Scientist: The target is the DAC domain of the DNA integrity scanning protein DisA from Acetivibrio thermocellus: DDEIIEVLRMMAPGTSLREGLDNILLARTGALIVIGDSEKVLSLVDGGFYINKDYTPAHIYELAKMDGAIILSKDLKKILYANALLVPDTSIPTAETGTRHKTADRVAKQTGEVVVSISQRRNIITIYMGSRKYILRET

The starting binder is this nanobody: EVQLVESGGGLVQPGGSLRLSCAASGFTFRDAVMSWVRQAPGKGLEWIGRINVDGKTYYNPSLKSLVTISRDNSKNTLYLQMNSLRAEDTATYYCARNRLVPGEGGRLRHAPDYWGQGTTVTVSS

Here is the predicted structure of the unmutated complex.
Amino acid sequence: DDEIIEVLRMMAPGTSLREGLDNILLARTGALIVIGDSEKVLSLVDGGFYINKDYTPAHIYELAKMDGAIILSKDLKKILYANALLVPDTSIPTAETGTRHKTADRVAKQTGEVVVSISQRRNIITIYMGSRKYILRET
Amino acid sequence: EVQLVESGGGLVQPGGSLRLSCAASGFTFRDAVMSWVRQAPGKGLEWIGRINVDGKTYYNPSLKSLVTISRDNSKNTLYLQMNSLRAEDTATYYCARNRLVPGEGGRLRHAPDYWGQGTTVTVSS
Repeated sequence: DDEIIEVLRMMAPGTSLREGLDNILLARTGALIVIGDSEKVLSLVDGGFYINKDYTPAHIYELAKMDGAIILSKDLKKILYANALLVPDTSIPTAETGTRHKTADRVAKQTGEVVVSISQRRNIITIYMGSRKYILRET
Repeated sequence: EVQLVESGGGLVQPGGSLRLSCAASGFTFRDAVMSWVRQAPGKGLEWIGRINVDGKTYYNPSLKSLVTISRDNSKNTLYLQMNSLRAEDTATYYCARNRLVPGEGGRLRHAPDYWGQGTTVTVSS
């Protein structure tokens, strides 16, 4: 599927997005990141803060220290929102066991946006898109 | 075009109950956060509550015991059940579609961006 290949390319080693994700992984803070601010995504938000700052690896690293989700613009140029509690439809089935990963899976299925979950404990980055899941290995 | 049409208003005695309906069209109802707001004669708008896409509800603490918001996505309809009505509940009741907006201090909230024309409830003592 050309769509998943494009998503993986935006997170390839050496990209600015991947640098930010790797910094969060090494900091062991965890993260829940949504790429896209469609009406479907924003309708799932409960609380949080308007940020609207340029994306840099340093900015996302600092914002990931807060609980909740970070929402990026689709073009990856802006960090739009942070500290956003995502409340997806819990009737959407998921095979995931951790709360962050369940939320990420459901949001991706419900909205069609790409959702990234970074584990605090397992040192992995997981990408959800629709019903698909892809695990980025540590480089 | 977004349309929200409230109905079910009318005259009710104190202590009575009433269910209001809001028929929605012109947008994908099941994907929208919806709310109810009321305005008593000569007063400002008072938020009643909202219902998220998954059906979870949030209420004005002062009204929580008196109201129940529900939705039927198959009928594109939002409901407001009101119980134990009192004269101070006399108002025009509006259905609203919400969008996420920054509020005071940048704190995000869901706020109405489209309103119906309202339905009037009169509670006569």

How does it sit?

Colleague: With each chain numbered sequentially, not by an antibody scheme, CDR3 lies along a target loop. Binder Gly106 and Leu108 form backbone hydrogen bonds with target Tyr50 and Gly48, while binder Leu100, Pro102, Arg107 and His110 pack nearby. CDR1 meets a target helix at Lys40 and Ser43, and CDR2 reaches target Asp46. All structures and effects here come from a prediction model, and real binding may differ.

Scientist: What does the first round, Phe29Val/Val53Pro/Pro102Val, do?

Colleague: It is predicted to be tolerated, without gain, so the starting design remains the parent, our running best. Pro53 rests more fully on target Ser43 and Leu44 than valine does, Val102 keeps the contact with target Tyr50, and position 29 stays unengaged. Elsewhere, a salt bridge to target Asp89 appears, but bonds to Asp46 disappear, possibly offsetting it.

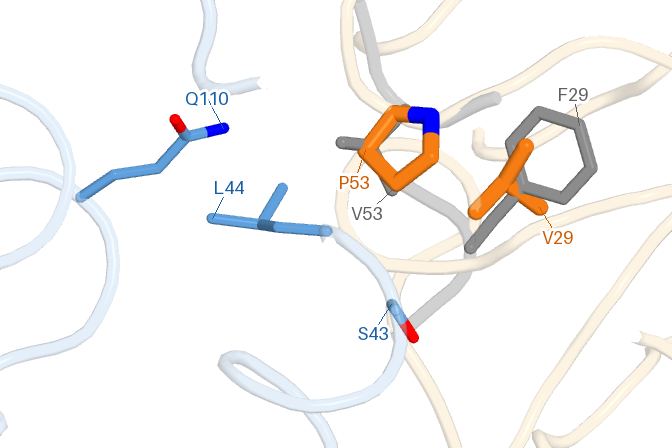
Val53Pro and Phe29Val are shown with target Ser43, Leu44 and Gln110, with old side chains gray, new ones orange and target residues blue. The close-ups each come from a single predicted structure, whose polar contacts are dashed; a bond that most other predictions lack is treated as absent in the text.

Scientist: And Asp31Tyr/Pro102Thr/Glu104Ser?

Colleague: Computed binding goes down, and the parent stays. Tyr31 preserves the contacts with target Lys40 and Ser43, Thr102 still meets target Tyr50, and position 104 has no lasting contact either way. The contacts don't explain the decline.

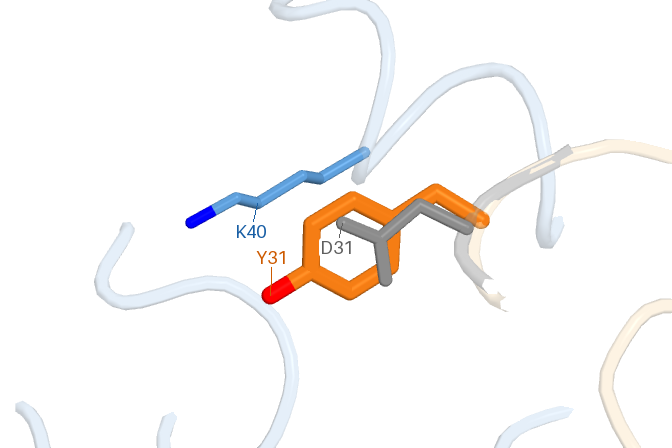
Asp31Tyr is shown with target Lys40.

Scientist: What about Asp54Ala alone?

Colleague: It outperforms the parent in silico and is carried forward. The aspartate skims target Val87, Pro88 and Asp89, whereas alanine only brushes Pro88. Binder Leu108 also gains contact with target Gly47. Removing a negative charge near Asp89 plausibly relieves repulsion.

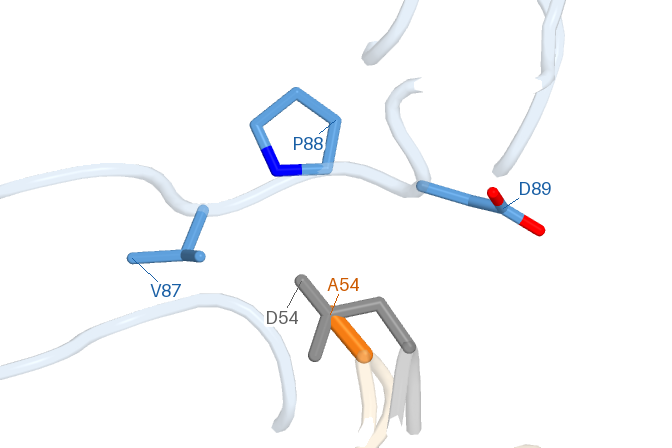
Asp54Ala is shown with target Val87, Pro88 and Asp89.

Scientist: How does Val53Arg/Ala54Ser fare?

Colleague: Computed binding holds level, so neither is kept. Both positions go from glancing contact to hydrogen bonding, Arg53 with the backbone of target Lys40, and Ser54 with target Val87, Asp89 and Gln110. However, binder Asp31 leaves target Lys40, and binder Arg99 loses its salt bridge to target Glu39. New polar bonds must also repay the cost of displacing water, which may limit their value.

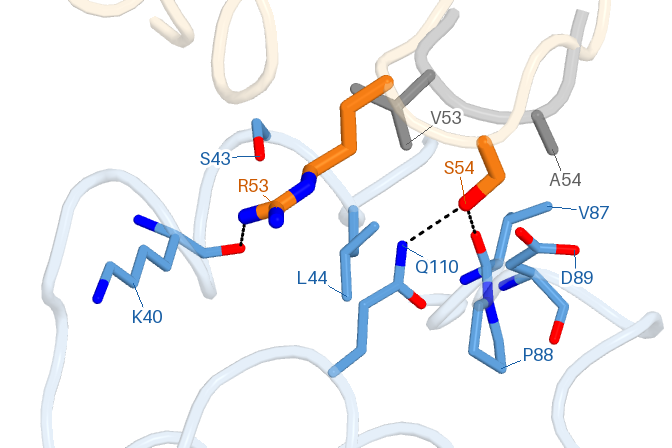
Val53Arg/Ala54Ser is shown with target Lys40, Ser43, Leu44, Val87, Asp89 and Gln110.

Scientist: What happens with Pro102Tyr?

Colleague: This substitution is predicted to be damaging and is dropped. Tyrosine lies against target Tyr50 as proline does, but binder Arg99 and Arg107 lose their respective contacts with target Glu39 and Phe49. The larger ring may disturb how CDR3 sits.

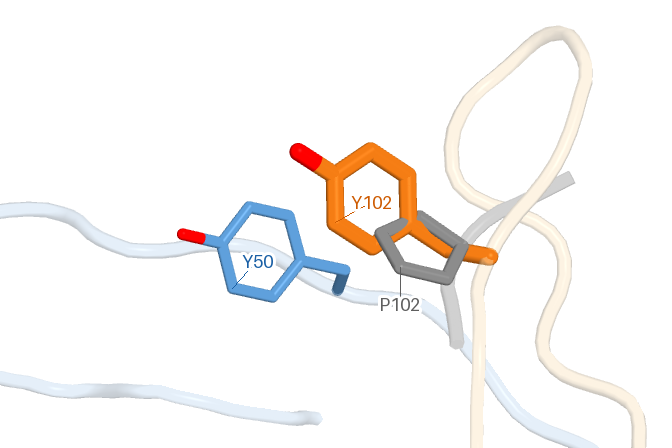
Pro102Tyr is shown with target Tyr50.

Scientist: And the round with Ala54Asn/Thr57Ala/Asp113Ala?

Colleague: Computed binding goes up slightly, making this the parent. Where alanine hardly reaches the target, Asn54 hydrogen-bonds to the backbone of target Val87 and leans on Asp89, without aspartate's charge. Positions 57 and 113 make no stable contact before or after, though this round cannot apportion the credit.

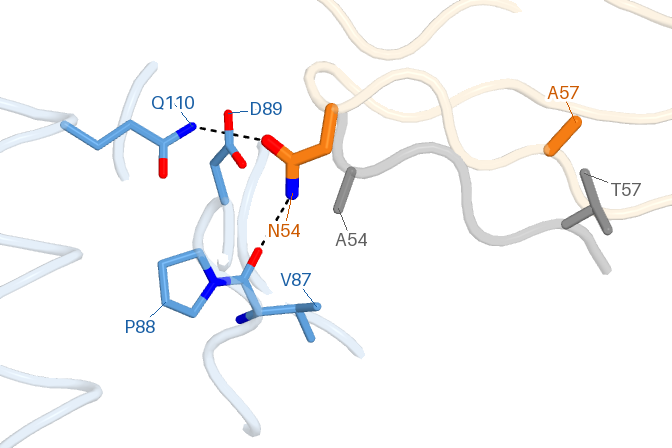
Ala54Asn and Thr57Ala are shown with target Val87, Pro88, Asp89 and Gln110.

Scientist: What comes of Phe29Val/Asn52Ile/Gly106Asn?

Colleague: It roughly matches the parent in silico and isn't adopted. Ile52 reaches target Val87, which asparagine does not, and Asn106 adds packing to its backbone bond with target Tyr50. Position 29 remains unengaged. Binder Val53 settles against the target helix, while binder Asp31 loses target Lys40, so gains and losses may cancel.

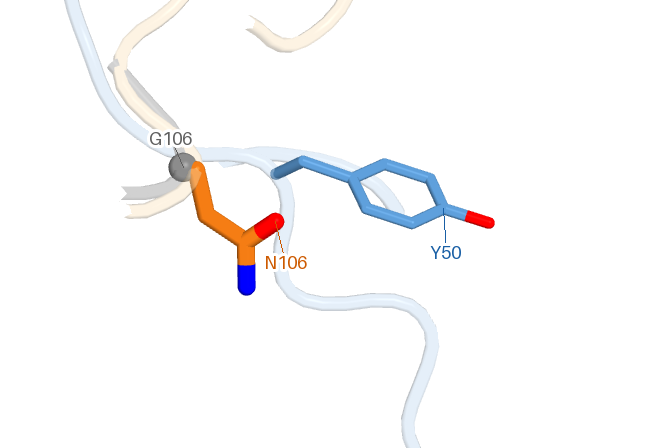
Gly106Asn is shown with target Tyr50.

Scientist: What does Asn54Ala do by itself?

Colleague: It is predicted to be tolerated, leaving the parent in place. The bond to target Val87 and the packing against Asp89 both vanish, which suggests that those asparagine contacts contribute little.

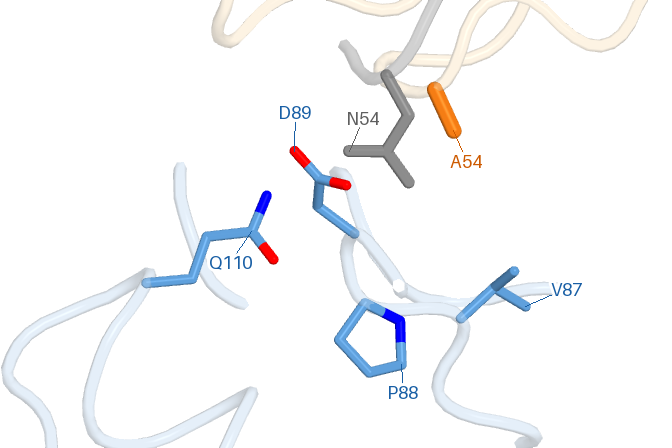
Asn54Ala is shown with target Val87, Pro88, Asp89 and Gln110.

Scientist: And Ala57Thr/Asn98Asp?

Colleague: Computed binding is essentially unchanged, and so the parent stands. Neither position holds onto the target in either form. Binder Arg107 slips off target Phe49 with no evident net cost.

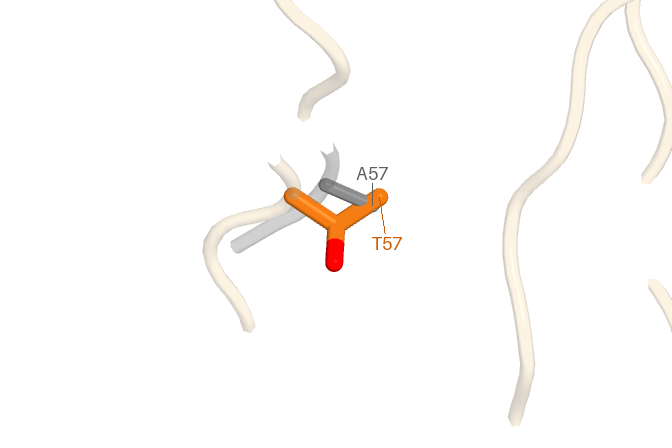
Ala57Thr is shown, with no target residue close enough to draw.

Scientist: How about Asn54Ala/Pro102Val/Gly106Asn?

Colleague: The combination is neutral in silico and isn't kept. Ala54 gives up the bond to target Val87 but still touches Asp89. Val102 and Asn106 preserve, respectively, the packing and the backbone bond with target Tyr50.

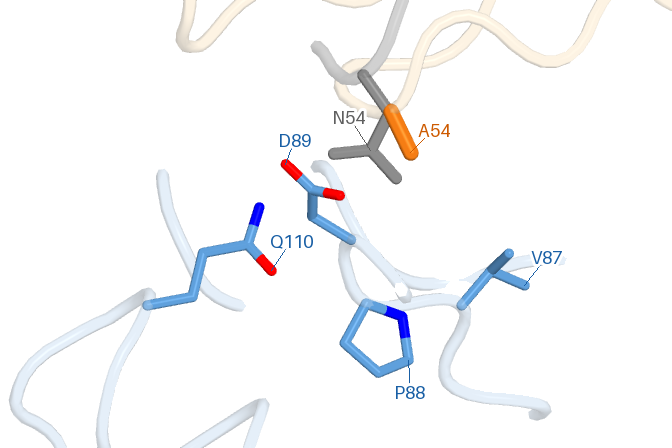
Asn54Ala is shown alongside target Val87, Pro88, Asp89 and Gln110.

Scientist: And Asn52Ile/Asn54Ala/Pro102Val/Gly106Asn?

Colleague: This set is predicted to be advantageous, and all four enter the parent. Ile52 gains nonpolar contact with target Val87 as position 54 loses its hydrogen bond there. Binder Val53 closes onto target Ser43 and Leu44, and the contacts with target Tyr50 persist. Only Asn52Ile distinguishes this from the previous round, so it earns the credit in this setting. Its benefit seems to depend on context, since Phe29Val/Asn52Ile/Gly106Asn brings no gain.

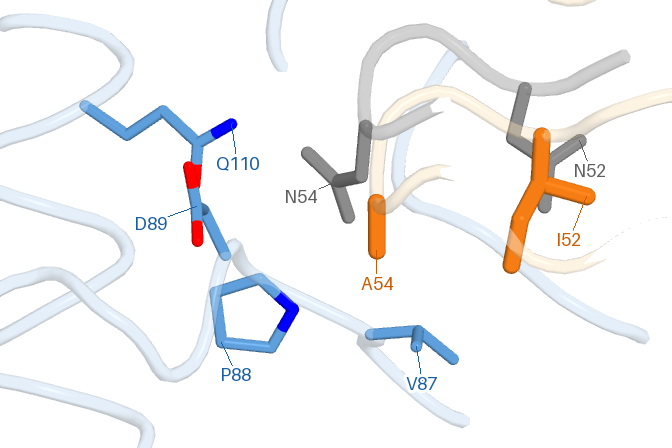
Asn54Ala and Asn52Ile are shown with target Val87, Pro88, Asp89 and Gln110.

Scientist: What is the effect of Asn106Ile?

Colleague: It underperforms in silico, so asparagine stays. Isoleucine retains the backbone bond to target Tyr50 and adds contact with Phe49, leaving the decline unexplained by contacts. Perhaps a side chain branched so near the backbone suits this loop less well than glycine or asparagine.

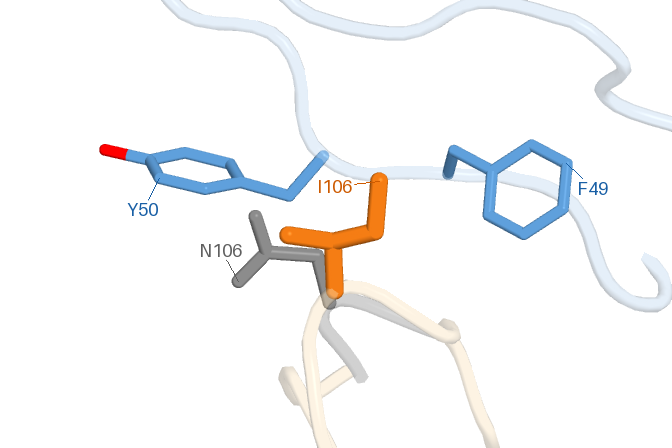
Asn106Ile is shown with target Phe49 and Tyr50.

Scientist: What about Ala32Lys/Tyr58His/His110Met?

Colleague: Computed binding goes down, and the set is discarded. Met110 still touches target Ser43 but cannot supply histidine's hydrogen bond to the backbone of target Val45. His58 loses tyrosine's faint contact with target Asp46. Lys32 reaches target Glu39, while binder Asp31 and Val33 lose their packing on the helix. Any of these could contribute.

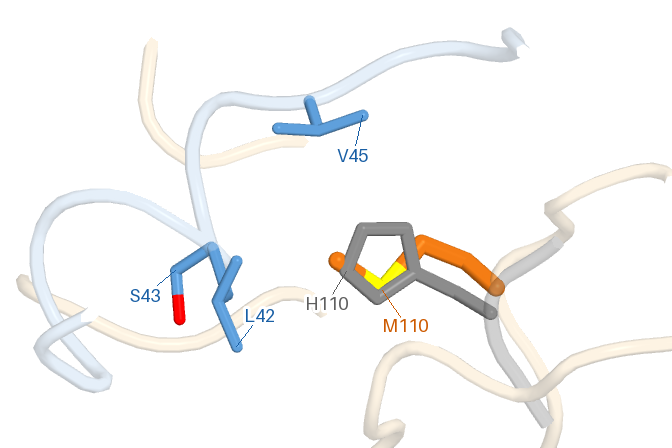
His110Met is shown with target Leu42, Ser43 and Val45.

Scientist: How does Asp31Tyr/Ala54Gly/Arg99Lys compare?

Colleague: It underperforms in silico by a wide margin, and the parent is retained. Tyr31 stays against target Lys40 but lacks the backbone bond to Ser43. Gly54 merely grazes target Asp89, Lys99 loses arginine's light touch on target Glu39, and binder Val53 stops packing against the helix. Losing a negative charge beside Lys40 or loosening CDR2 with glycine might matter, but neither is isolated.

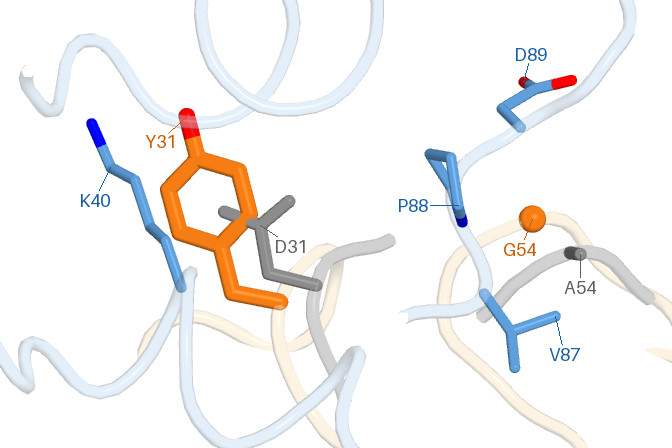
Asp31Tyr and Ala54Gly are shown with target Lys40, Val87, Pro88 and Asp89.

Scientist: And Val53Pro/Asn98Asp?

Colleague: Computed binding goes up slightly, and both are kept. Pro53 only skims target Ser43 and Gln110, where valine rests on Ser43 and Leu44, and position 98 has no lasting contact either way. The contacts don't explain the gain, although proline might steady CDR2.

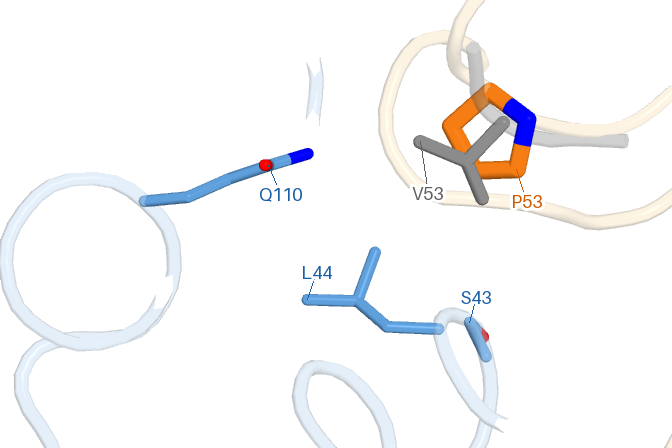
Val53Pro is shown with target Ser43, Leu44 and Gln110.

Scientist: Which design is best overall?

Colleague: That one, which far outperforms the start in silico and has a confidently predicted interface. It carries Asn52Ile/Val53Pro/Asp54Ala/Thr57Ala/Asn98Asp/Pro102Val/Gly106Asn/Asp113Ala, giving this sequence: EVQLVESGGGLVQPGGSLRLSCAASGFTFRDAVMSWVRQAPGKGLEWIGRIIPAGKAYYNPSLKSLVTISRDNSKNTLYLQMNSLRAEDTATYYCARDRLVVGEGNRLRHAPAYWGQGTTVTVSS

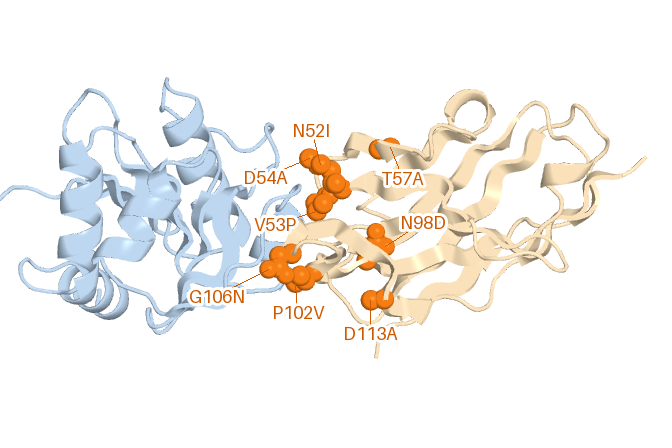
The whole final complex is shown with the target pale blue, the binder pale orange and side chains that differ from the start as orange spheres.

Scientist: So what does this target want from a binder?

Colleague: The predictions favor a CDR3 whose backbone pairs with target Tyr50 and Gly48 through positions 106 and 108. Around those bonds, binder Leu108 covers the target's Gly47 to Tyr50 stretch and Tyr81, binder Leu100 meets target Leu42 and Val45, and binder Arg107 lies on target Phe49, though alternatives to these three are untested. Compact proline or valine suits binder position 102, and glycine or asparagine suits 106.

Along the target helix, the favored designs keep binder Asp31 and Val33 against Lys40 and Ser43, Arg99 near Glu39, and His110 bonded to the backbone of nearby target Val45. In CDR2, the predictions favor nonpolar Ile52 against target Val87, together with a small, uncharged residue such as alanine at 54.

They argue against aspartate at binder position 54, tyrosine at 102 and isoleucine at 106. Tyrosine at 31, glycine at 54 and methionine at 110 are also suspect, though they appear only alongside other substitutions.